User: The target is a methyltransferase domain-containing protein from Fructilactobacillus sanfranciscensis.

Target sequence: MQLLDMGTGGGELLKKFNHPAKNTQVTEAWEPNIKLLKQTLAIEGVRVIENEHEADIPVADNSLDMITNSHAAFDAELVKQKLKQNGLFITQQVGALNNYSLSRYLDHNHQIAYPDNTLFNTVMTFEKLGFEIIYFAEYRPVMKFFDVGAIVYYASVIPWEFPDFSVENNLCELQNLAKIIHQFRSISTNEDRFIMIARKK

Starting antibody Fv, numbered sequentially along each chain: VH: QVQLVQSGAEVKKPGSSVKVSCKASGGGFKLYAIIWVRQAPGQGLEWMGRIRVFFDSTNYAQKFQGRVTITADKSTTTAYMELSSLRSEDTAVYYCARRLDFKSPKDTEDWGQGTLVTVSS VL: DIQMTQSPSTLSASVGDRVTITCRASQSIYDILAWYQQKPGKAPKLLIYKASRLESGVPSRFSGSGSGTEFTLTISSLQPDDFATYYCQQRLELPRTFGQGTKLEIK

Structure prediction before any mutation:
């Protein structure tokens, strides 16, 4: 079974599969994760692919039995093109409204990076391409920040939600958030999470 | 509207250096890779190098390794390409281009207008 | 480095003709290939990415095909505005090498 894990990160999900390395490929575009994967999974014989763009799938057409995708951009037509007949696409996503209130507060001109990245739009897209939808679910858990430093760190490592964030540019907002946290102990936002499993017919 | 504006044409002597600027607009500068491509008169396109702005990470074609330096200034949303030890064969139009590096609202490619660098004695 | 070889170097054709430009990679690049159009004095314009996907705003008379090492750009009915030089580019590996170009001349 030929497996590709898109946006594999540090390979955490892949390790749980315990799939033979010679039948496993991963893509990654995040520089620290690429460096980690070259020192770990690549040594074990997994093909590690440095993507220029997260949605790229640099493999032969109709060659994959399964594509897994954790939080990476994807092109549904390309997914169809690369999967064998009866192949599976499994994606877990951070949806369009993830921590929207915080992103909007920190950037008054904030635009949602992938506004159509919702469970509904994803299911509709894959159904239009002829996939069978096997499973889907979504939920919006609460995320709490207990200090401004946690907010600065979060915004610094997720540039697609905070594309113009810096401490210098956002000092007033950060000071106000610090006052709110001092008074109320935390600030709460909501994550936007969904999963879909689809089979190429 | 042009979203990448490059610095003006330059005439340089052999052995000197040139630094071409590429000013980006439209926000989200750290979400892009900035790519430099040159074209000598009557010749094809030649990929020189790129910078991934968020990571401040560069890659250069082997031909230019040691002579080219690509940088980005997030505060001015400007990328720079500096080419040293200039020779007459470095006479070319130098282009910057930007492409989405990872998650971003658009999957588009923008090109600057080009900067002619003439190297002559 | 992956070498990209285009053919022909120059192509003459009349308005309305169907034209095909070929690009060959020195090793498999799967479908990670782009096509550009460039007119004199202008920056290149992206036409096709991932071998066959049209960039937004590109007329439907342009199409791309191929995978592995052999790729084609086809213009189904040549228009006066299509008079330009065309480049392929592989985007699989660094450096992102270009083909040497094909100049399309209208008779």

Advisor: Every structure and outcome here reflects a model's prediction of the interface rather than a laboratory measurement.

User: What happens with heavy Gly28 to Lys, Phe55 to Leu and Leu100 to Tyr?

Advisor: Gly28's backbone hydrogen-bonds to target Asp164, Phe55 rests against target Trp30, Glu31 and Pro32, and Leu100 grazes target His53. The variant is predicted to bind far worse. Lys28 gains a salt bridge to Asp164, but Tyr100 makes only glancing contacts and Leu55 keeps just Trp30. Thinner packing may outweigh the added charge pair.

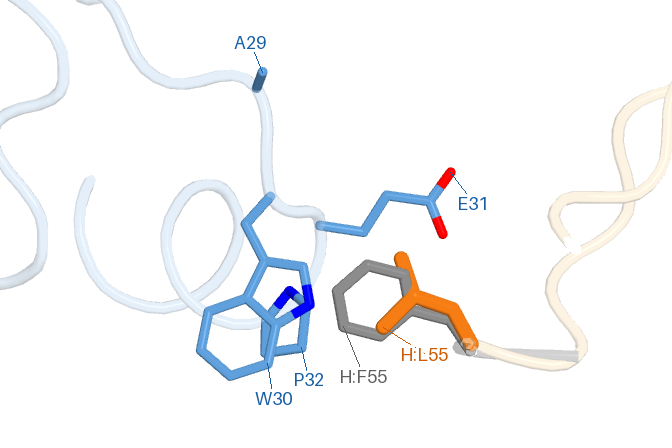
Heavy Phe55 to Leu near target Trp30, Glu31 and Pro32, with the old side chain gray, the new orange and the target blue. Only one of the repeated predictions is pictured each time, with dashes for its possible hydrogen bonds; the description keeps to bonds found in a majority of the models.

User: And heavy Phe55 to Ile with light Ile32 to Tyr?

Advisor: Phe55 covers the target's Trp30 patch, while Ile32 sits against target Asp56 and Pro58. Binding is much less likely, by the model, which cannot place this variant reliably. Losing a flat ring or crowding Pro58 could be responsible.

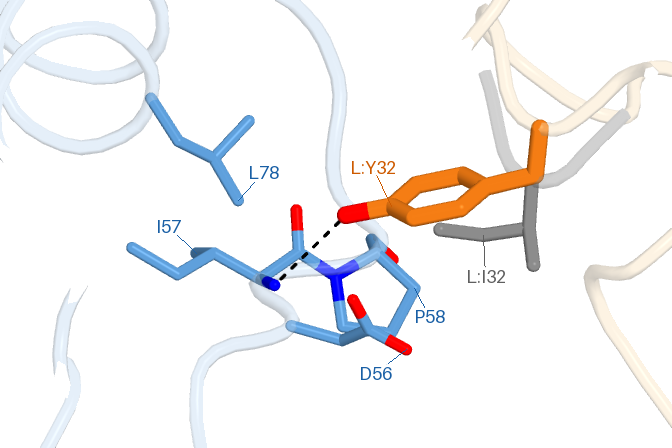
Light Ile32 to Tyr beside target Asp56, Pro58 and Leu78.

User: What about heavy Lys103 to Pro and light Tyr30 to Trp?

Advisor: Lys103, in CDR-H3, lies among target Glu54, Ala72, Tyr114 and Trp160 and hydrogen-bonds to the backbone of target His71. Tyr30 hydrogen-bonds to target Arg47 and touches target Pro58 and Val59. These swaps are predicted to diminish binding sharply. No dependable pose emerges, but proline lacks lysine's reach and tryptophan lacks tyrosine's hydroxyl.

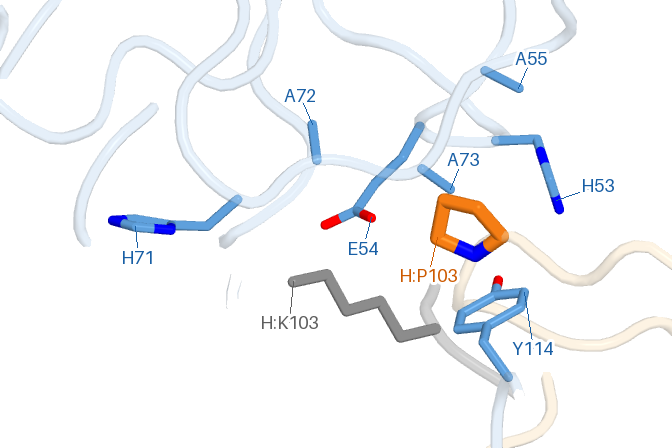
Heavy Lys103 to Pro, overlaid on the earlier pose, near target Glu54, His71 and Tyr114.

User: How about heavy Leu100 to Lys, heavy Ser104 to Thr and light Arg96 to Ser?

Advisor: Leu100 skims target His53, Ser104's backbone hydrogen-bonds to target Tyr114, and Arg96 forms a salt bridge with target Glu52. This combination is predicted to boost binding and becomes the current lead. Thr104 nestles against Tyr114, which Lys100 brushes. Ser96 hardly reaches Glu52, but heavy Arg50 takes over the salt bridge, perhaps covering the loss.

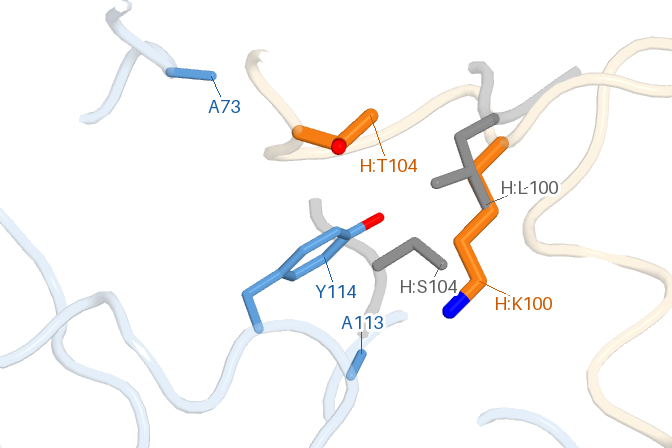
Heavy Ser104 to Thr and Leu100 to Lys near target Ala73 and Tyr114, with the old binder overlaid on the new pose.

User: From there, heavy Lys103 to Gly and Thr104 to Phe?

Advisor: Lys103 contacts target His71, Tyr114 and Trp160, and Thr104 also meets Tyr114. The model expects worse binding. Phe104 spreads across target Ala73, Phe74, Tyr114 and Asn117, while Gly103 offers only a backbone hydrogen bond to target His53. The ring apparently cannot compensate for the missing lysine.

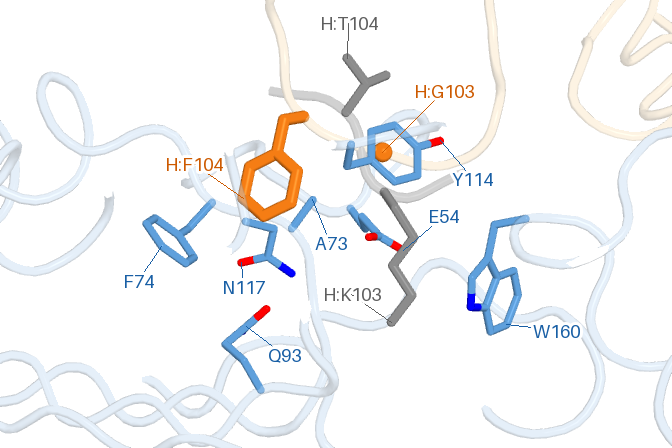
Heavy Lys103 to Gly and Thr104 to Phe among target Ala73, Phe74, Tyr114 and Trp160.

User: What of heavy Thr104 to Tyr, heavy Pro105 to Val and light Ser96 to Thr?

Advisor: Thr104 leans on target Tyr114 and Pro105 on target Asp75, while Ser96 grazes target Glu52. Predicted binding is essentially unchanged, so the current lead stays. Tyr104 and Val105 keep those partners, Tyr104 adds a backbone hydrogen bond to target His53, and Thr96 has no lasting contact. These positions seem fairly tolerant.

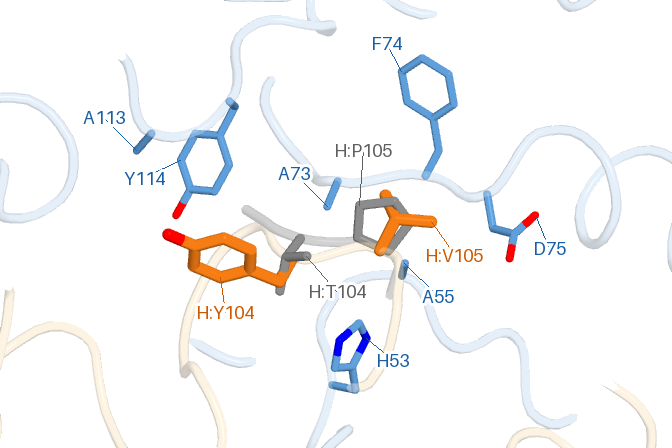
Heavy Pro105 to Val and Thr104 to Tyr near target His53, Asp75 and Tyr114.

User: And heavy Gly27 to His, heavy Arg52 to Tyr and light Arg91 to Tyr?

Advisor: In the current lead they lightly touch target Asp164, Ala29 and Glu52, respectively. The variant is less likely to bind, by the model. His27 hydrogen-bonds to Asp164, Tyr52 hydrogen-bonds to Glu52, and Tyr91 meets target His53. However, heavy Lys103 loses target His71 and Trp160, and removing two positive charges may suit this acidic surface poorly.

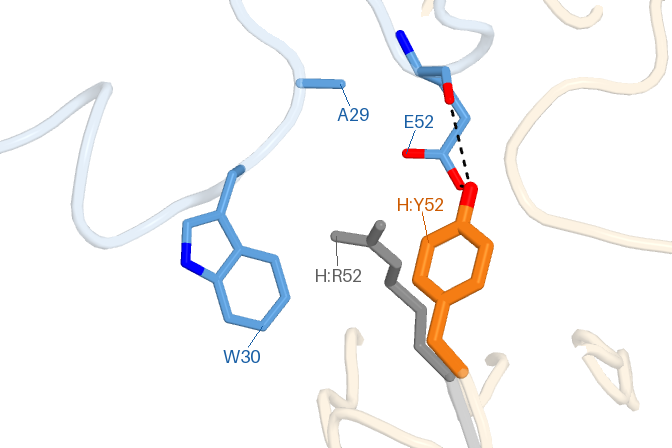
Heavy Arg52 to Tyr beside target Ala29, Trp30 and Glu52.

User: What do heavy Leu31 to Arg and Phe55 to Gln do?

Advisor: Leu31 fits against target Pro159, Trp160 and Pro163, and Phe55 against target Trp30. Predicted binding falls steeply. Gln55 keeps Trp30 and hydrogen-bonds to the backbone of target Glu31, but Arg31 and its neighbor heavy Lys30 both lose Pro163. These ring-rich patches probably prefer nonpolar partners.

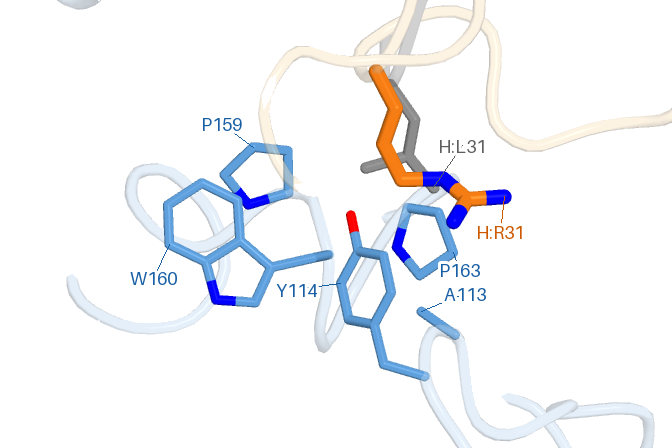
Heavy Leu31 to Arg near target Pro159, Trp160 and Pro163.

User: How about heavy Arg50 to Ser and Arg99 to Pro?

Advisor: Arg50 pairs with target Glu52, and Arg99 brushes Glu52 and target His53. The variant is predicted to bind much worse, with no trustworthy placement. Both swaps remove positive charge near Glu52, and proline may also distort CDR-H3.

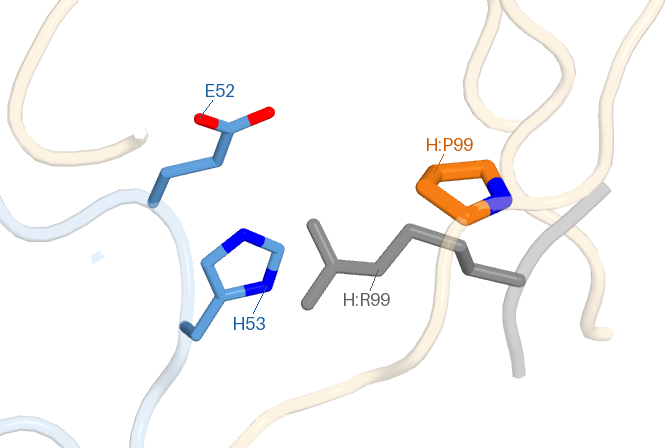
Heavy Arg99 to Pro, overlaid on the earlier pose, beside target Glu52 and His53.

User: And heavy Gly28 to His with light Tyr30 to Ala and light Leu92 to Phe?

Advisor: Gly28 hydrogen-bonds to target Asp164, Tyr30 engages target Arg47, Pro58 and Val59, and Leu92 skims Pro58. By the model, binding becomes far less likely, and the pose is uncertain. Stripping away Tyr30's ring and hydroxyl is one plausible cause, though no swap is isolated.

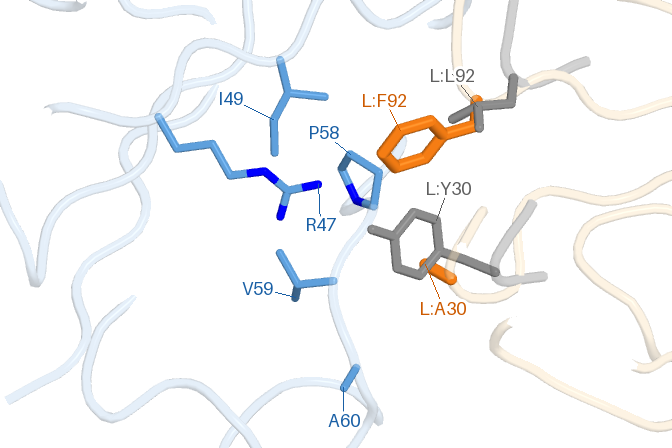
Light Tyr30 to Ala and Leu92 to Phe near target Arg47, Pro58 and Val59.

User: What about heavy Leu31 to Ile, Arg50 to Tyr and Phe55 to Trp?

Advisor: Leu31 spans target Pro159, Trp160 and Pro163, Arg50 pairs with target Glu52, and Phe55 meets target Trp30. Together the swaps are predicted to diminish binding greatly. Trp55 retains Trp30, but Ile31 keeps only Pro159 and Tyr50 loses the salt bridge. Side-chain shape may matter at position 31, beyond being nonpolar.

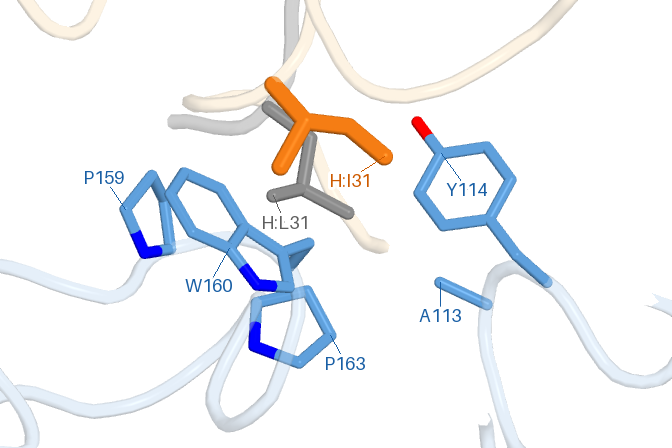
Heavy Leu31 to Ile beside target Pro159, Trp160 and Pro163.

User: And light Ile29 to Val with light Arg91 to Lys?

Advisor: Ile29 has no persistent target contact, and Arg91 grazes target Glu52. This variant is predicted to bind better and becomes the current lead. Val29 stays off the target, Lys91 brushes target His53, and light Leu94 now meets Glu52. These small shifts do not clearly explain the gain.

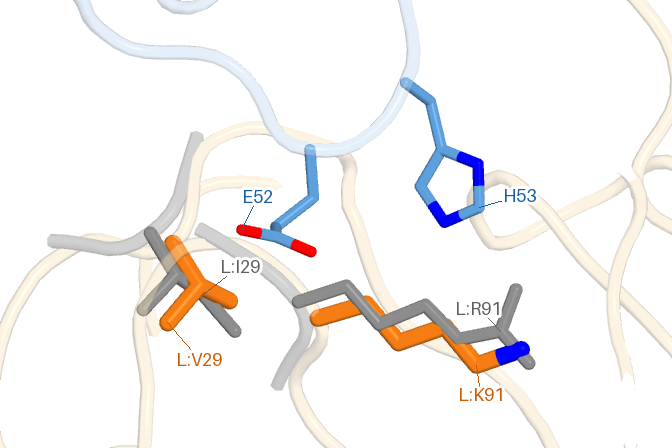
Light Arg91 to Lys and Ile29 to Val, with target Glu52 and His53.

User: What happens with heavy Asp101 to Val and Lys103 to Arg?

Advisor: Asp101 skims target Glu52. Lys103 now forms a salt bridge with target Glu54 and also contacts target His71, Tyr114 and Trp160. The pair is more likely to bind, by the model, and becomes the current lead. Arg103 keeps all those partners except Tyr114, Val101 brushes Glu52, His53 and Glu54 on the target, and heavy Arg52 replaces heavy Arg99 in a salt bridge to Glu52. Removing an acid beside two glutamates may ease repulsion, though either swap could contribute.

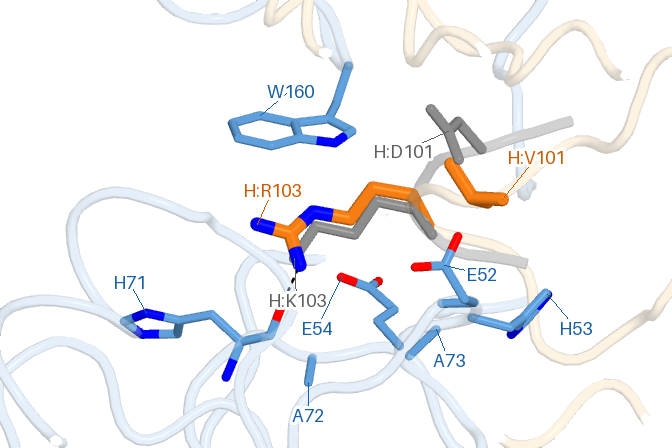
Heavy Lys103 to Arg and Asp101 to Val near target Glu52, Glu54, His71 and Trp160.

User: And heavy Val101 to Asp, Arg103 to Lys and Thr104 to Ser?

Advisor: Val101 lies near target Glu52, Arg103 pairs with target Glu54, and Thr104 grazes target His53, Ala55 and Ala73. Predicted binding weakens, so the current lead stands. Ser104's backbone hydrogen-bonds to His53, but Lys103 lacks the Glu54 salt bridge and heavy Arg52 loses Glu52. That is consistent with Asp101 being unwelcome among acids.

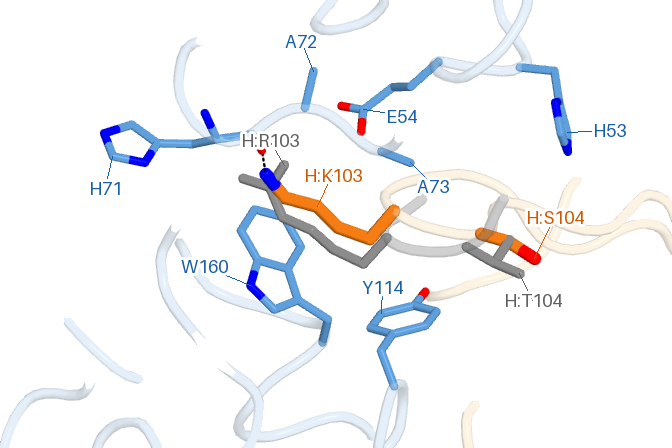
Heavy Arg103 to Lys and Thr104 to Ser near target His53, Glu54 and His71.

User: Which design is best overall?

Advisor: The current lead, predicted to bind far better than the start, with a confidently modelled interface. It carries heavy Lys100, Val101, Arg103 and Thr104, plus light Val29, Lys91 and Ser96.

Final sequence: VH: QVQLVQSGAEVKKPGSSVKVSCKASGGGFKLYAIIWVRQAPGQGLEWMGRIRVFFDSTNYAQKFQGRVTITADKSTTTAYMELSSLRSEDTAVYYCARRKVFRTPKDTEDWGQGTLVTVSS VL: DIQMTQSPSTLSASVGDRVTITCRASQSVYDILAWYQQKPGKAPKLLIYKASRLESGVPSRFSGSGSGTEFTLTISSLQPDDFATYYCQQKLELPSTFGQGTKLEIK

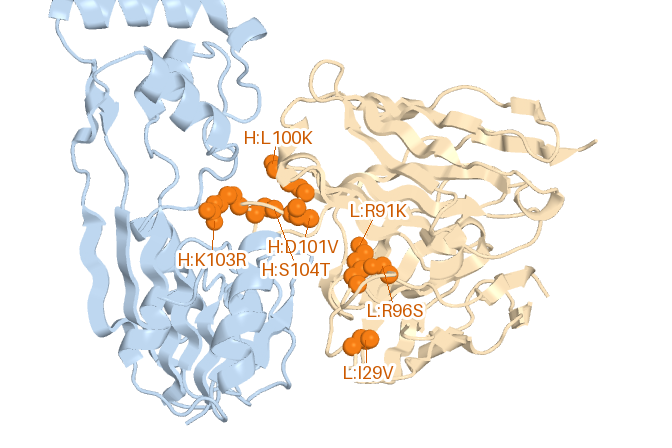
The final complex, with the target pale blue, the binder pale orange and the changed side chains as orange spheres.

User: What does this target want from a binder?

Advisor: The predictions favor positive side chains facing its acids: heavy Arg50 and Arg52 at target Glu52, heavy Arg103 at target Glu54, and light Lys50 and Arg53 at target Asp75. They also favor fitted nonpolar contacts: heavy Leu31, Phe54 and Phe102 around target Pro159 and Trp160, heavy Phe55 on target Trp30, and light Tyr30 and Ile32 on target Pro58.

They argue against an acid at heavy 101, proline or glycine at heavy 103, and replacing heavy Gly28, Leu31, Arg50, Phe55 or light Tyr30. Because swaps always come in groups, each single-position preference remains an inference.